The starting design was a nanobody directed at a DUF4160 domain-containing protein from Phycisphaerae.

Target sequence: MPVVFRVGSLVFYFYSNEGNEPPHIHVRKGKGENESVGKWWLADGSSVFAEGFTNAELRTIRSTVLTRRQELIDAWNTHFSN

Starting design: QVQLVETGGGLVQPGGSLKLSCAASGSTSNIYSMGWYRQAPGKQRELVATMIGDRPIISEDSVKGRFTISRDNAKNTVYLQMNSLKPEDTAVYYCNALDLGRRVELYWGQGTQVTVSS

Predicted starting complex, target first:
């Protein structure tokens, strides 16, 4: 599962087998029973699902997706389209 | 390649309305979404609204109920209807397209100024 970048404790990454879907990013925080996980579309920053994150973390994730969208798209293309 | 052309910006009084248009041309068959971002002076560019297919998405609570995004039957043009405009809506409005062709690409228009001032 390639990591694209980190923002504090949030890890932004892809699954290797999801290249046929619209561009998106997975985010996780923590490990084990306290792990937070979710998936966001790059088109509009909306979540597919998000579990365990605080409201502040959800705002950070959405803001990061929208403000670093070109970087995430470049990483998507490198991982899936190259 | 995709080219995006915005029209419809201008100066309007608080409470007024404007309708922005964005027309796409070129290799448009793989456009996944088209929509509007805005950037006020000293602020980061933010998503306002986007169309994914025929599904409208309004990004911010501050514009819900006031702004509406739509597209025409040609599927190459999106509109942003802006009602009850406030001074805080003052910004350059940019059309954006996400294209899912051979590579995923973002395309931007040149921007159109919207100024809400008494």
């Amino acid at each position: 599962m390639p990591v694209v970048f980190r923002v504090g404790s949030l890890v932004f990454y892809f699954y290797s087998n999801e290249g046929n879907e619209p561009p998106h990013i997975h985010v996780r925080k923590g490990k084990g029973e306290n792990e937070s996980v979710g998936k966001w579309w790059l088109a509009d920053g909306s979540s597919v699902f998000a579990e365990g994150f605080t409201n502040a973390e959800l705002r950070t994730i959405r803001s990061t997706v929208l403000t670093r969208r070109q970087e995430l798209i470049d990483a998507w293309n490198t991982h899936f389209s190259n | 390649q995709v080219q995006l052309v915005e029209t419809g910006g201008g100066l309007v009084q608080p409470g007024g309305s404007l309708k922005l248009s964005c027309a796409a041309s070129g290799s448009t068959s793989n456009i996944y979404s088209m929509g509007w971002y805005r950037q006020a002076p000293g602020k980061q560019r933010e998503l306002v609204a986007t169309m994914i297919g025929d599904r409208p998405i309004i990004s911010e609570d501050s514009v819900k109920g006031r702004f509406t995004i739509s597209r025409d039957n040609a599927k190459n043009t999106v509109y942003l209807q802006m009602n009850s405009l406030k001074p805080e809506d003052t910004a350059v409005y940019y059309c954006n397209a996400l294209d899912l062709g051979r590579r995923v690409e973002l395309y931007w228009g040149q921007g159109t100024q919207v100024t809400v001032s008494s």

Residues are numbered sequentially along each chain, not by an antibody scheme. All structures and binding effects here were computed, not measured, and may be mistaken.

The binder's CDR3 lay along a target helix, with Leu106 against Arg69, Gln70 and Ile73, Val104 against Ile73 and nearby Pro23, and Arg103 against Asn77. Binder Tyr32, Leu98 and Leu100 covered the target loops around Pro22, Pro23 and Ala43. Binder Leu47 and Ile57 met target Asp44, while Tyr37 and Asn96 hydrogen-bonded to target Arg69, and Ser59 to target Arg62.

## Variant 1: R102F, V104L, L106D

Arg102 had grazed target Ser81, Val104 had joined its packing to a backbone hydrogen bond with target Asn77, and Leu106 had rested on the helix. The variant underperformed the starting design badly in silico. No reliable binding position emerged; burying a charge beside target Ile73 may have been costly.

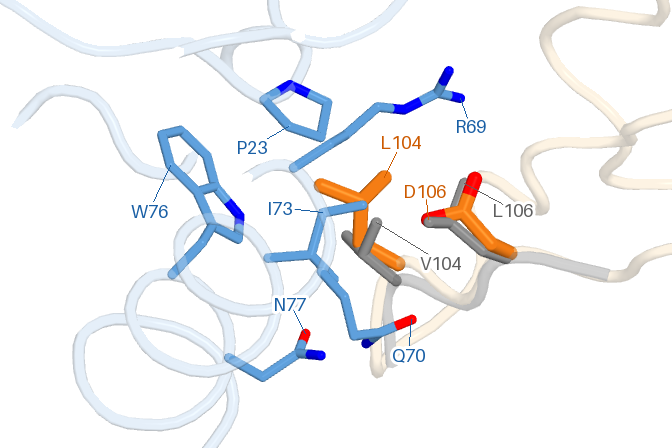
V104L and L106D overlaid on the earlier pose near target Pro23 and Ile73, with old side chains gray, new ones orange and target residues blue. These views use one predicted model apiece and draw its polar contacts as dashes; the discussion ignores those that don't recur across predictions.

## Variant 2: T50Y, L106Q

Thr50 had brushed target Ala43 and Asp44, and Leu106 had covered target Arg69, Gln70 and Ile73. By the model, this variant was less likely to bind. Gln106 hydrogen-bonded to target Gln70 and retained Ile73, but no longer packed on Arg69. Tyr50 found no lasting contact, and binder Ile57 lost target Asp44. The new bond apparently did not repay the lost packing.

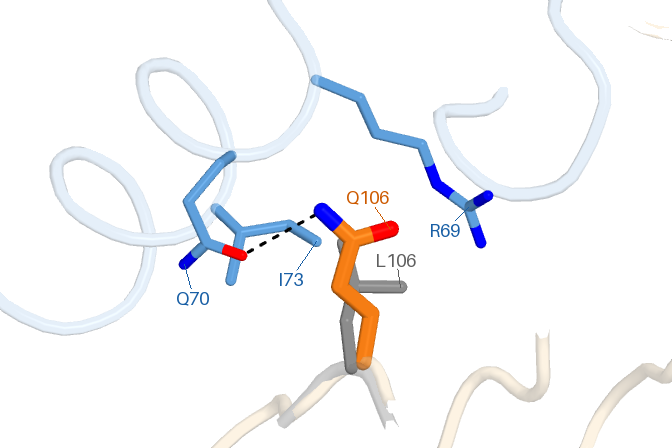
L106Q beside target Arg69, Gln70 and Ile73.

## Variant 3: V104Q, L106W

Both original residues had leaned on target Ile73. Replacing them left the variant far less likely to bind, by the model, and its placement was uncertain. A polar glutamine and a bulky tryptophan may have fitted this nonpolar patch poorly.

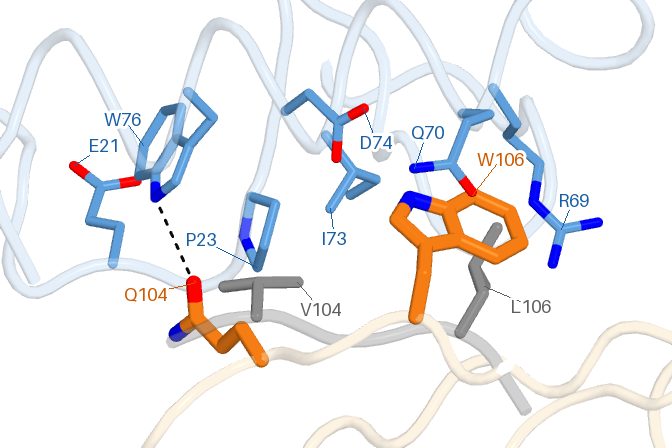
V104Q and L106W near target Pro23, Gln70 and Ile73.

## Variant 4: S33K, S59T, L98A

Ser33 had skimmed target Ala43, Leu98 had packed against it, and Ser59 had bonded to target Arg62. In silico, the variant underperformed by a wide margin and had no dependable pose. Alanine plausibly removed useful packing, while lysine brought positive charge near target Arg69.

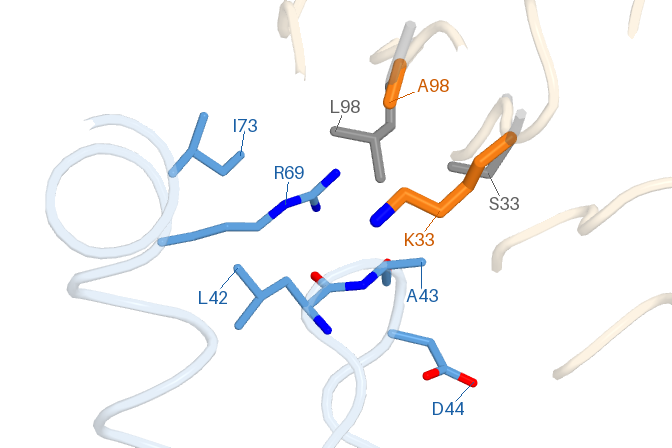
L98A and S33K overlaid on the earlier pose near target Ala43, Asp44 and Arg69.

## Variant 5: L98Y, L100M, V104K

Leu98 had contacted target Ala43, while Leu100 and Val104 had shared target Pro23. The model rated binding much less likely and could not place the binder confidently. Lysine's charge, in a site between proline and isoleucine, was one possible cause.

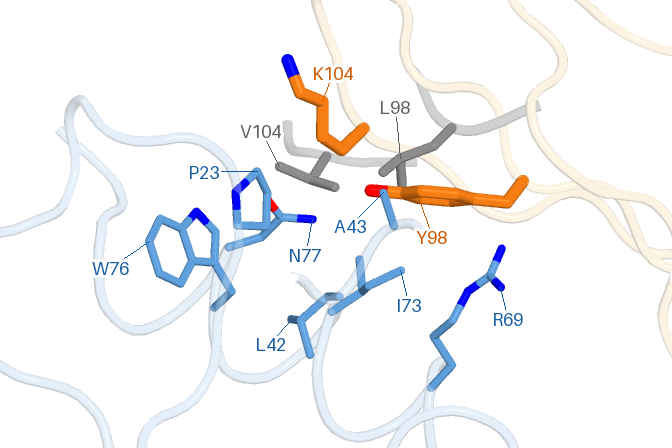
V104K and L98Y near target Pro23, Ala43 and Ile73.

## Variant 6: I57L, L100P, V104T

Ile57 had lain against target Asp44, and the other two residues against target Pro23. This combination underperformed severely in silico, with no trustworthy pose. Proline could have distorted CDR3, and threonine, though shaped like valine, put a hydroxyl where a methyl had been.

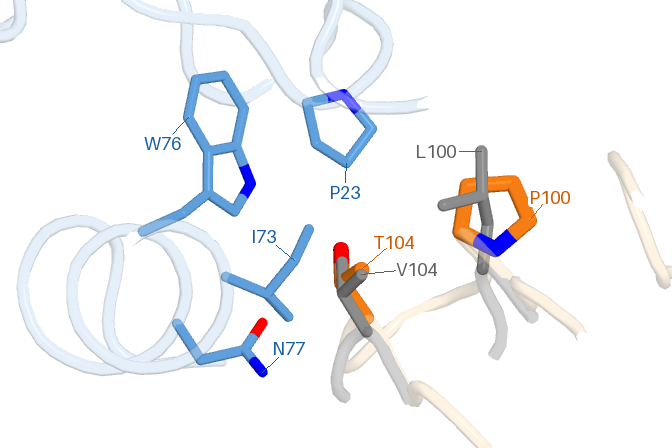
V104T and L100P near target Pro23, Ile73 and Trp76.

## Variant 7: R102T, V104P, L106Y

Arg102 had only just reached target Ser81, whereas Val104 and Leu106 had sat against the helix. Binding became far less likely, by the model, and the arrangement was unresolved. Proline lacks an amide hydrogen and restricts the backbone, so it may have disturbed the bond to target Asn77.

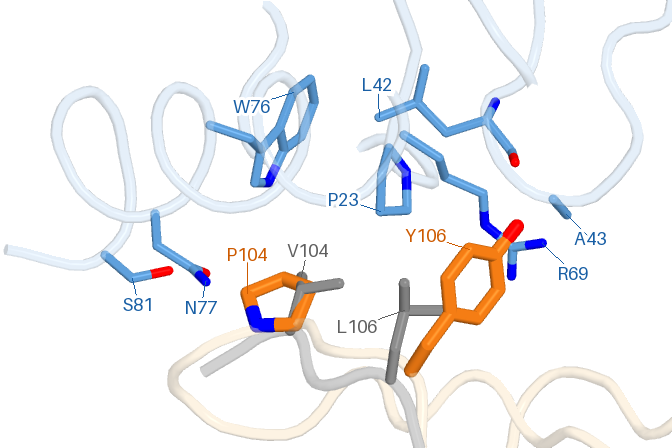
V104P and L106Y overlaid on the earlier pose near target Pro23, Arg69 and Asn77.

## Variant 8: Y32I, R102T

Tyr32 had packed against target Pro22 and Ala43, and Arg102 had made only a glancing contact with target Ser81. The pair underperformed heavily in silico and gave no credible pose. Aromatic rings stack well on proline, an interaction isoleucine probably could not reproduce.

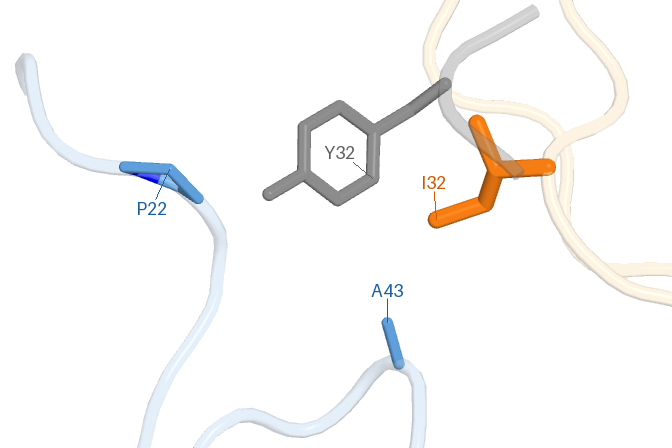
Y32I beside target Pro22 and Ala43.

## Variant 9: S33H, S59G, L100N

Ser33 had sat at the edge of target Ala43, Ser59 had bonded to target Arg62, and Leu100 had covered target Pro23. The model judged this variant much less likely to bind and left its position in doubt. Histidine may have crowded the site, and asparagine offered proline little nonpolar surface.

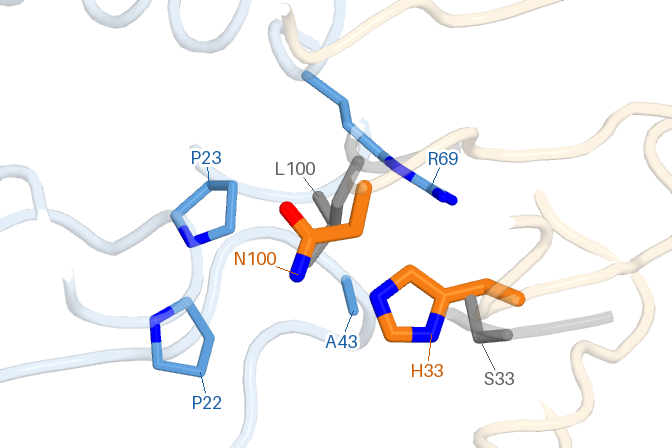
S33H and L100N near target Pro22, Pro23, Ala43 and Arg69.

## Variant 10: Y32N, L106Y

Tyr32 had spanned target Pro22 and Ala43, and Leu106 had met the helix around target Ile73. Together the substitutions greatly underperformed in silico. Without a reliable pose, neither the ring removed at one site nor the ring added at the other could be singled out.

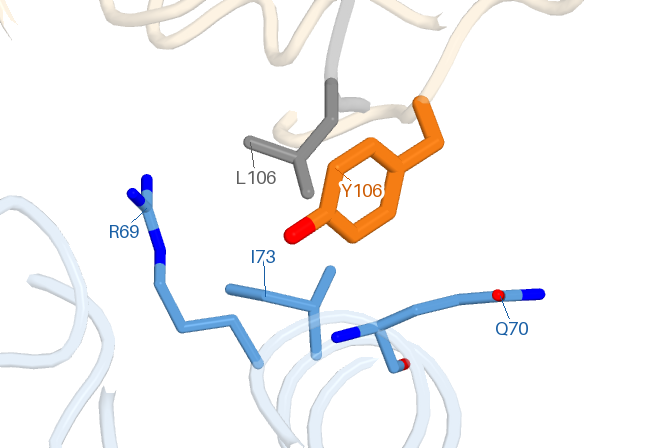
L106Y beside target Arg69, Gln70 and Ile73.

## Variant 11: Y32P, T50V, I57V

Tyr32 had rested on target Pro22 and Ala43, while Ile57 and, faintly, Thr50 had touched target Asp44. By the model, the result was far less likely to bind, with no convincing placement. Losing the tyrosine ring was again a plausible contributor.

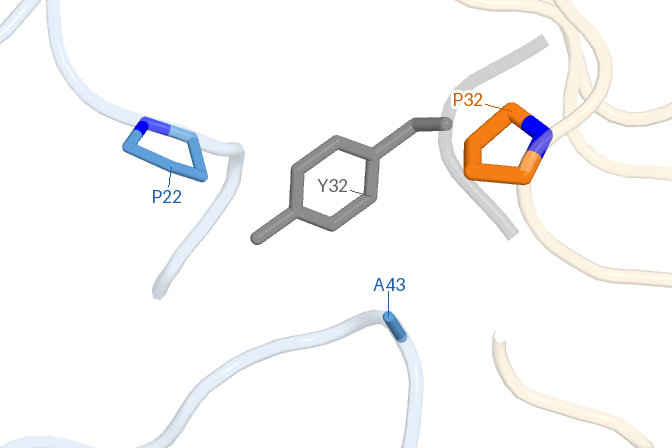
Y32P beside target Pro22 and Ala43.

## Variant 12: L100Q, R103Y, L106I

The original residues had packed on target Pro23, Asn77 and the Ile73 patch, respectively. The variant underperformed sharply in silico and was not confidently positioned. Glutamine added polarity beside the proline, and isoleucine's different branching may have spoiled leucine's fit on the helix.

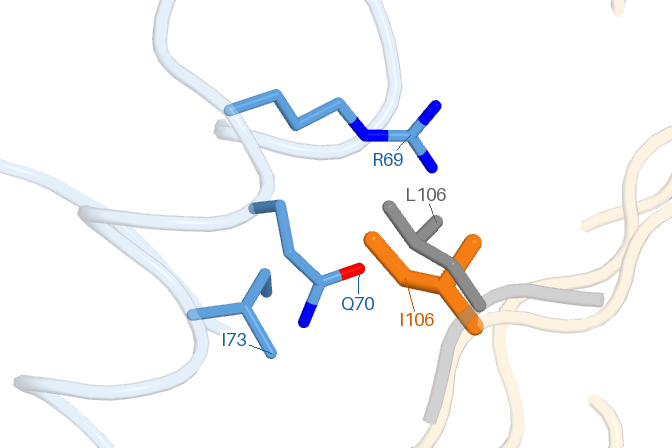
L106I beside target Arg69, Gln70 and Ile73.

## Variant 13: R103L, L106W

Arg103 had lain on target Asn77, and Leu106 on target Arg69, Gln70 and Ile73. The model found binding much less likely and settled on no firm pose. As in variant 3, tryptophan may have been too large for its site.

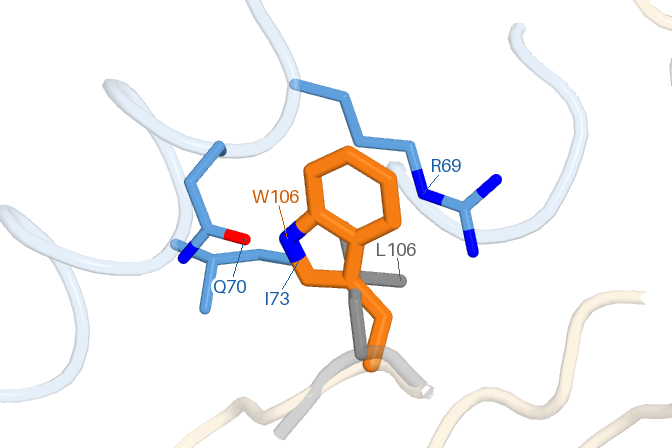
L106W overlaid on the earlier pose beside target Arg69, Gln70 and Ile73.

## Variant 14: S33R, V104I, L106A

Ser33 had lightly contacted target Ala43, while Val104 and Leu106 had flanked target Ile73. In silico, this variant underperformed by a large margin, its placement uncertain. Alanine presumably left the helix underpacked, and arginine may have been too bulky at position 33.

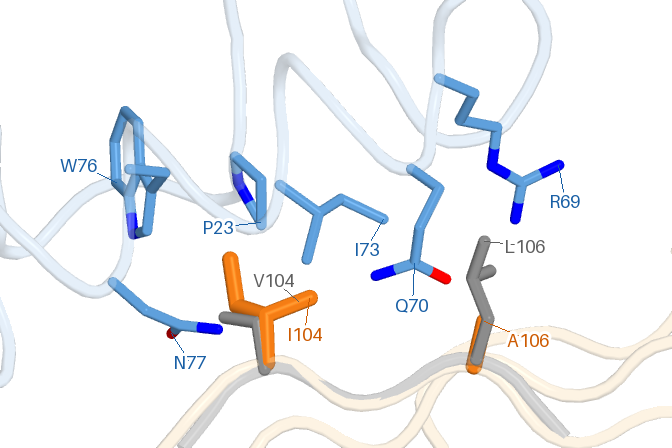
V104I and L106A overlaid on the earlier pose near target Pro23, Arg69 and Ile73.

## Variant 15: S33A, D99A, R103F

Ser33 had grazed target Ala43, Asp99 had made no lasting target contact, and Arg103 had packed on target Asn77. The variant outperformed the starting design in silico and became the working design, carrying all three substitutions forward. Ala33 still grazed Ala43, Ala99 stayed clear of the target, and Phe103 packed on Asn77, so these contacts did not explain the gain. The earlier tyrosine and leucine at position 103 had both come with a change to Leu106, which this variant kept.

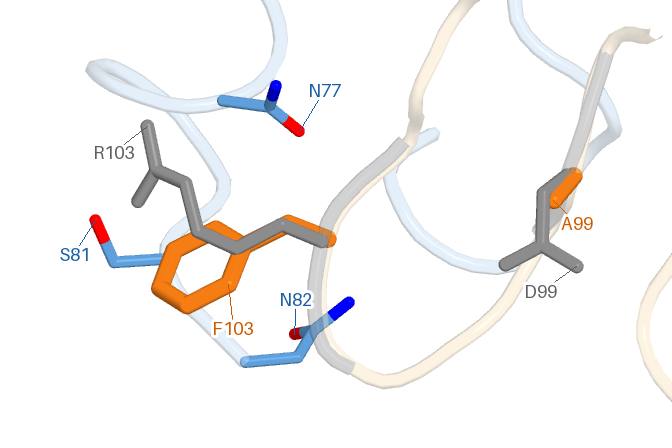
R103F and D99A near target Asn77, Ser81 and Asn82.

## Variant 16: T50V, I52V, L98N

In the working design, Thr50 had brushed target Asp44, Ile52 had packed against it, and Leu98 had covered target Ala43. By the model, the variant was far less likely to bind than that design, and no dependable pose remained. Like the earlier alanine and tyrosine, asparagine may have lacked leucine's fit against Ala43.

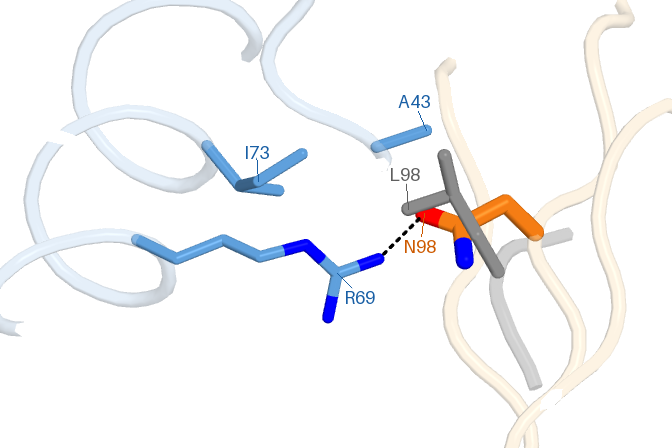
L98N near target Ala43, Arg69 and Ile73.

## Variant 17: I57K, L100I

Ile57 had packed on target Asp44, and Leu100 on target Pro23. This variant outperformed the working design in silico, and both substitutions were kept. Lys57 formed a salt bridge with Asp44, Ile100 reached Pro22 as well as Pro23, and binder Thr50 now packed on Asp44. Binder Ser59 lost its bond to target Arg62, and Val104 lost a contact it had acquired with target Trp76. Charge pairing and broader proline coverage probably outweighed these losses, though their separate effects were unknown.

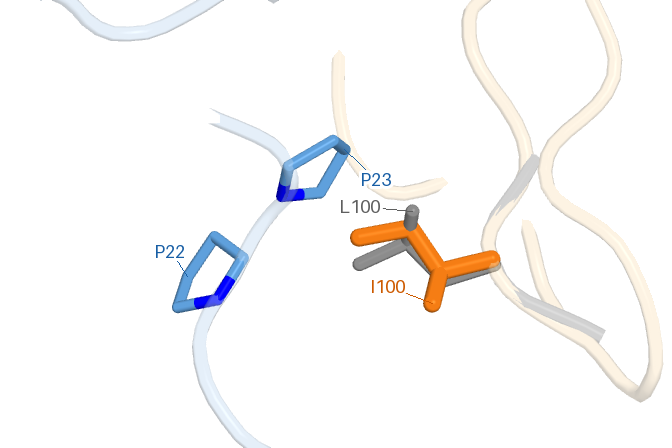
L100I beside target Pro22 and Pro23.

## The final design

Variant 17 was the best overall, combining S33A, I57K, D99A, L100I and R103F.

Final sequence: QVQLVETGGGLVQPGGSLKLSCAASGSTSNIYAMGWYRQAPGKQRELVATMIGDRPKISEDSVKGRFTISRDNAKNTVYLQMNSLKPEDTAVYYCNALAIGRFVELYWGQGTQVTVSS

It greatly outperformed the starting design in silico, although its predicted interface was only moderately confident. In this complex, binder Phe103 also packed on target Ser81, to which Arg102 made a backbone hydrogen bond.

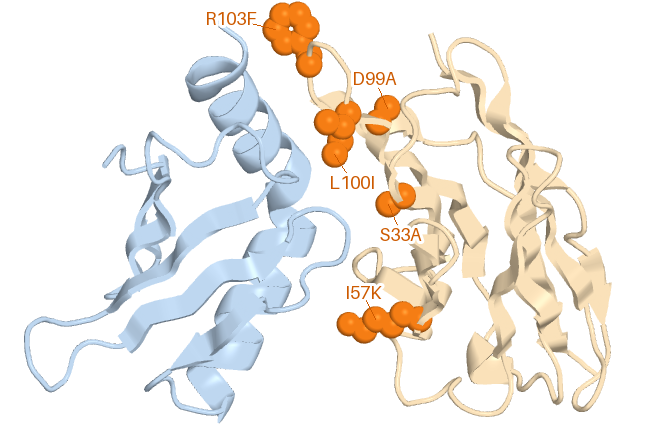
The whole final complex, with the target pale blue, the binder pale orange and side chains that differ from the start as orange spheres.

## What the target wants

The predictions favored closely fitting aliphatic side chains on the target's nonpolar patches: binder Val104 and Leu106 around Ile73, Leu98 on Ala43, and Ile100 over Pro22 and Pro23. They also favored the ring of Tyr32 against target Pro22, a small residue at binder position 33, Phe103 by target Asn77, and a positive Lys57 opposite target Asp44. The hydrogen bonds from binder Tyr37 and Asn96 to target Arg69 persisted but were never tested, whereas the bond to target Arg62 appeared dispensable.

The predictions argued against bulk at binder position 33, polar residues or proline at 100, and replacing Tyr32, Leu98, Val104 or Leu106, the last two even conservatively. Because every variant combined substitutions, these preferences remain inferences about each position.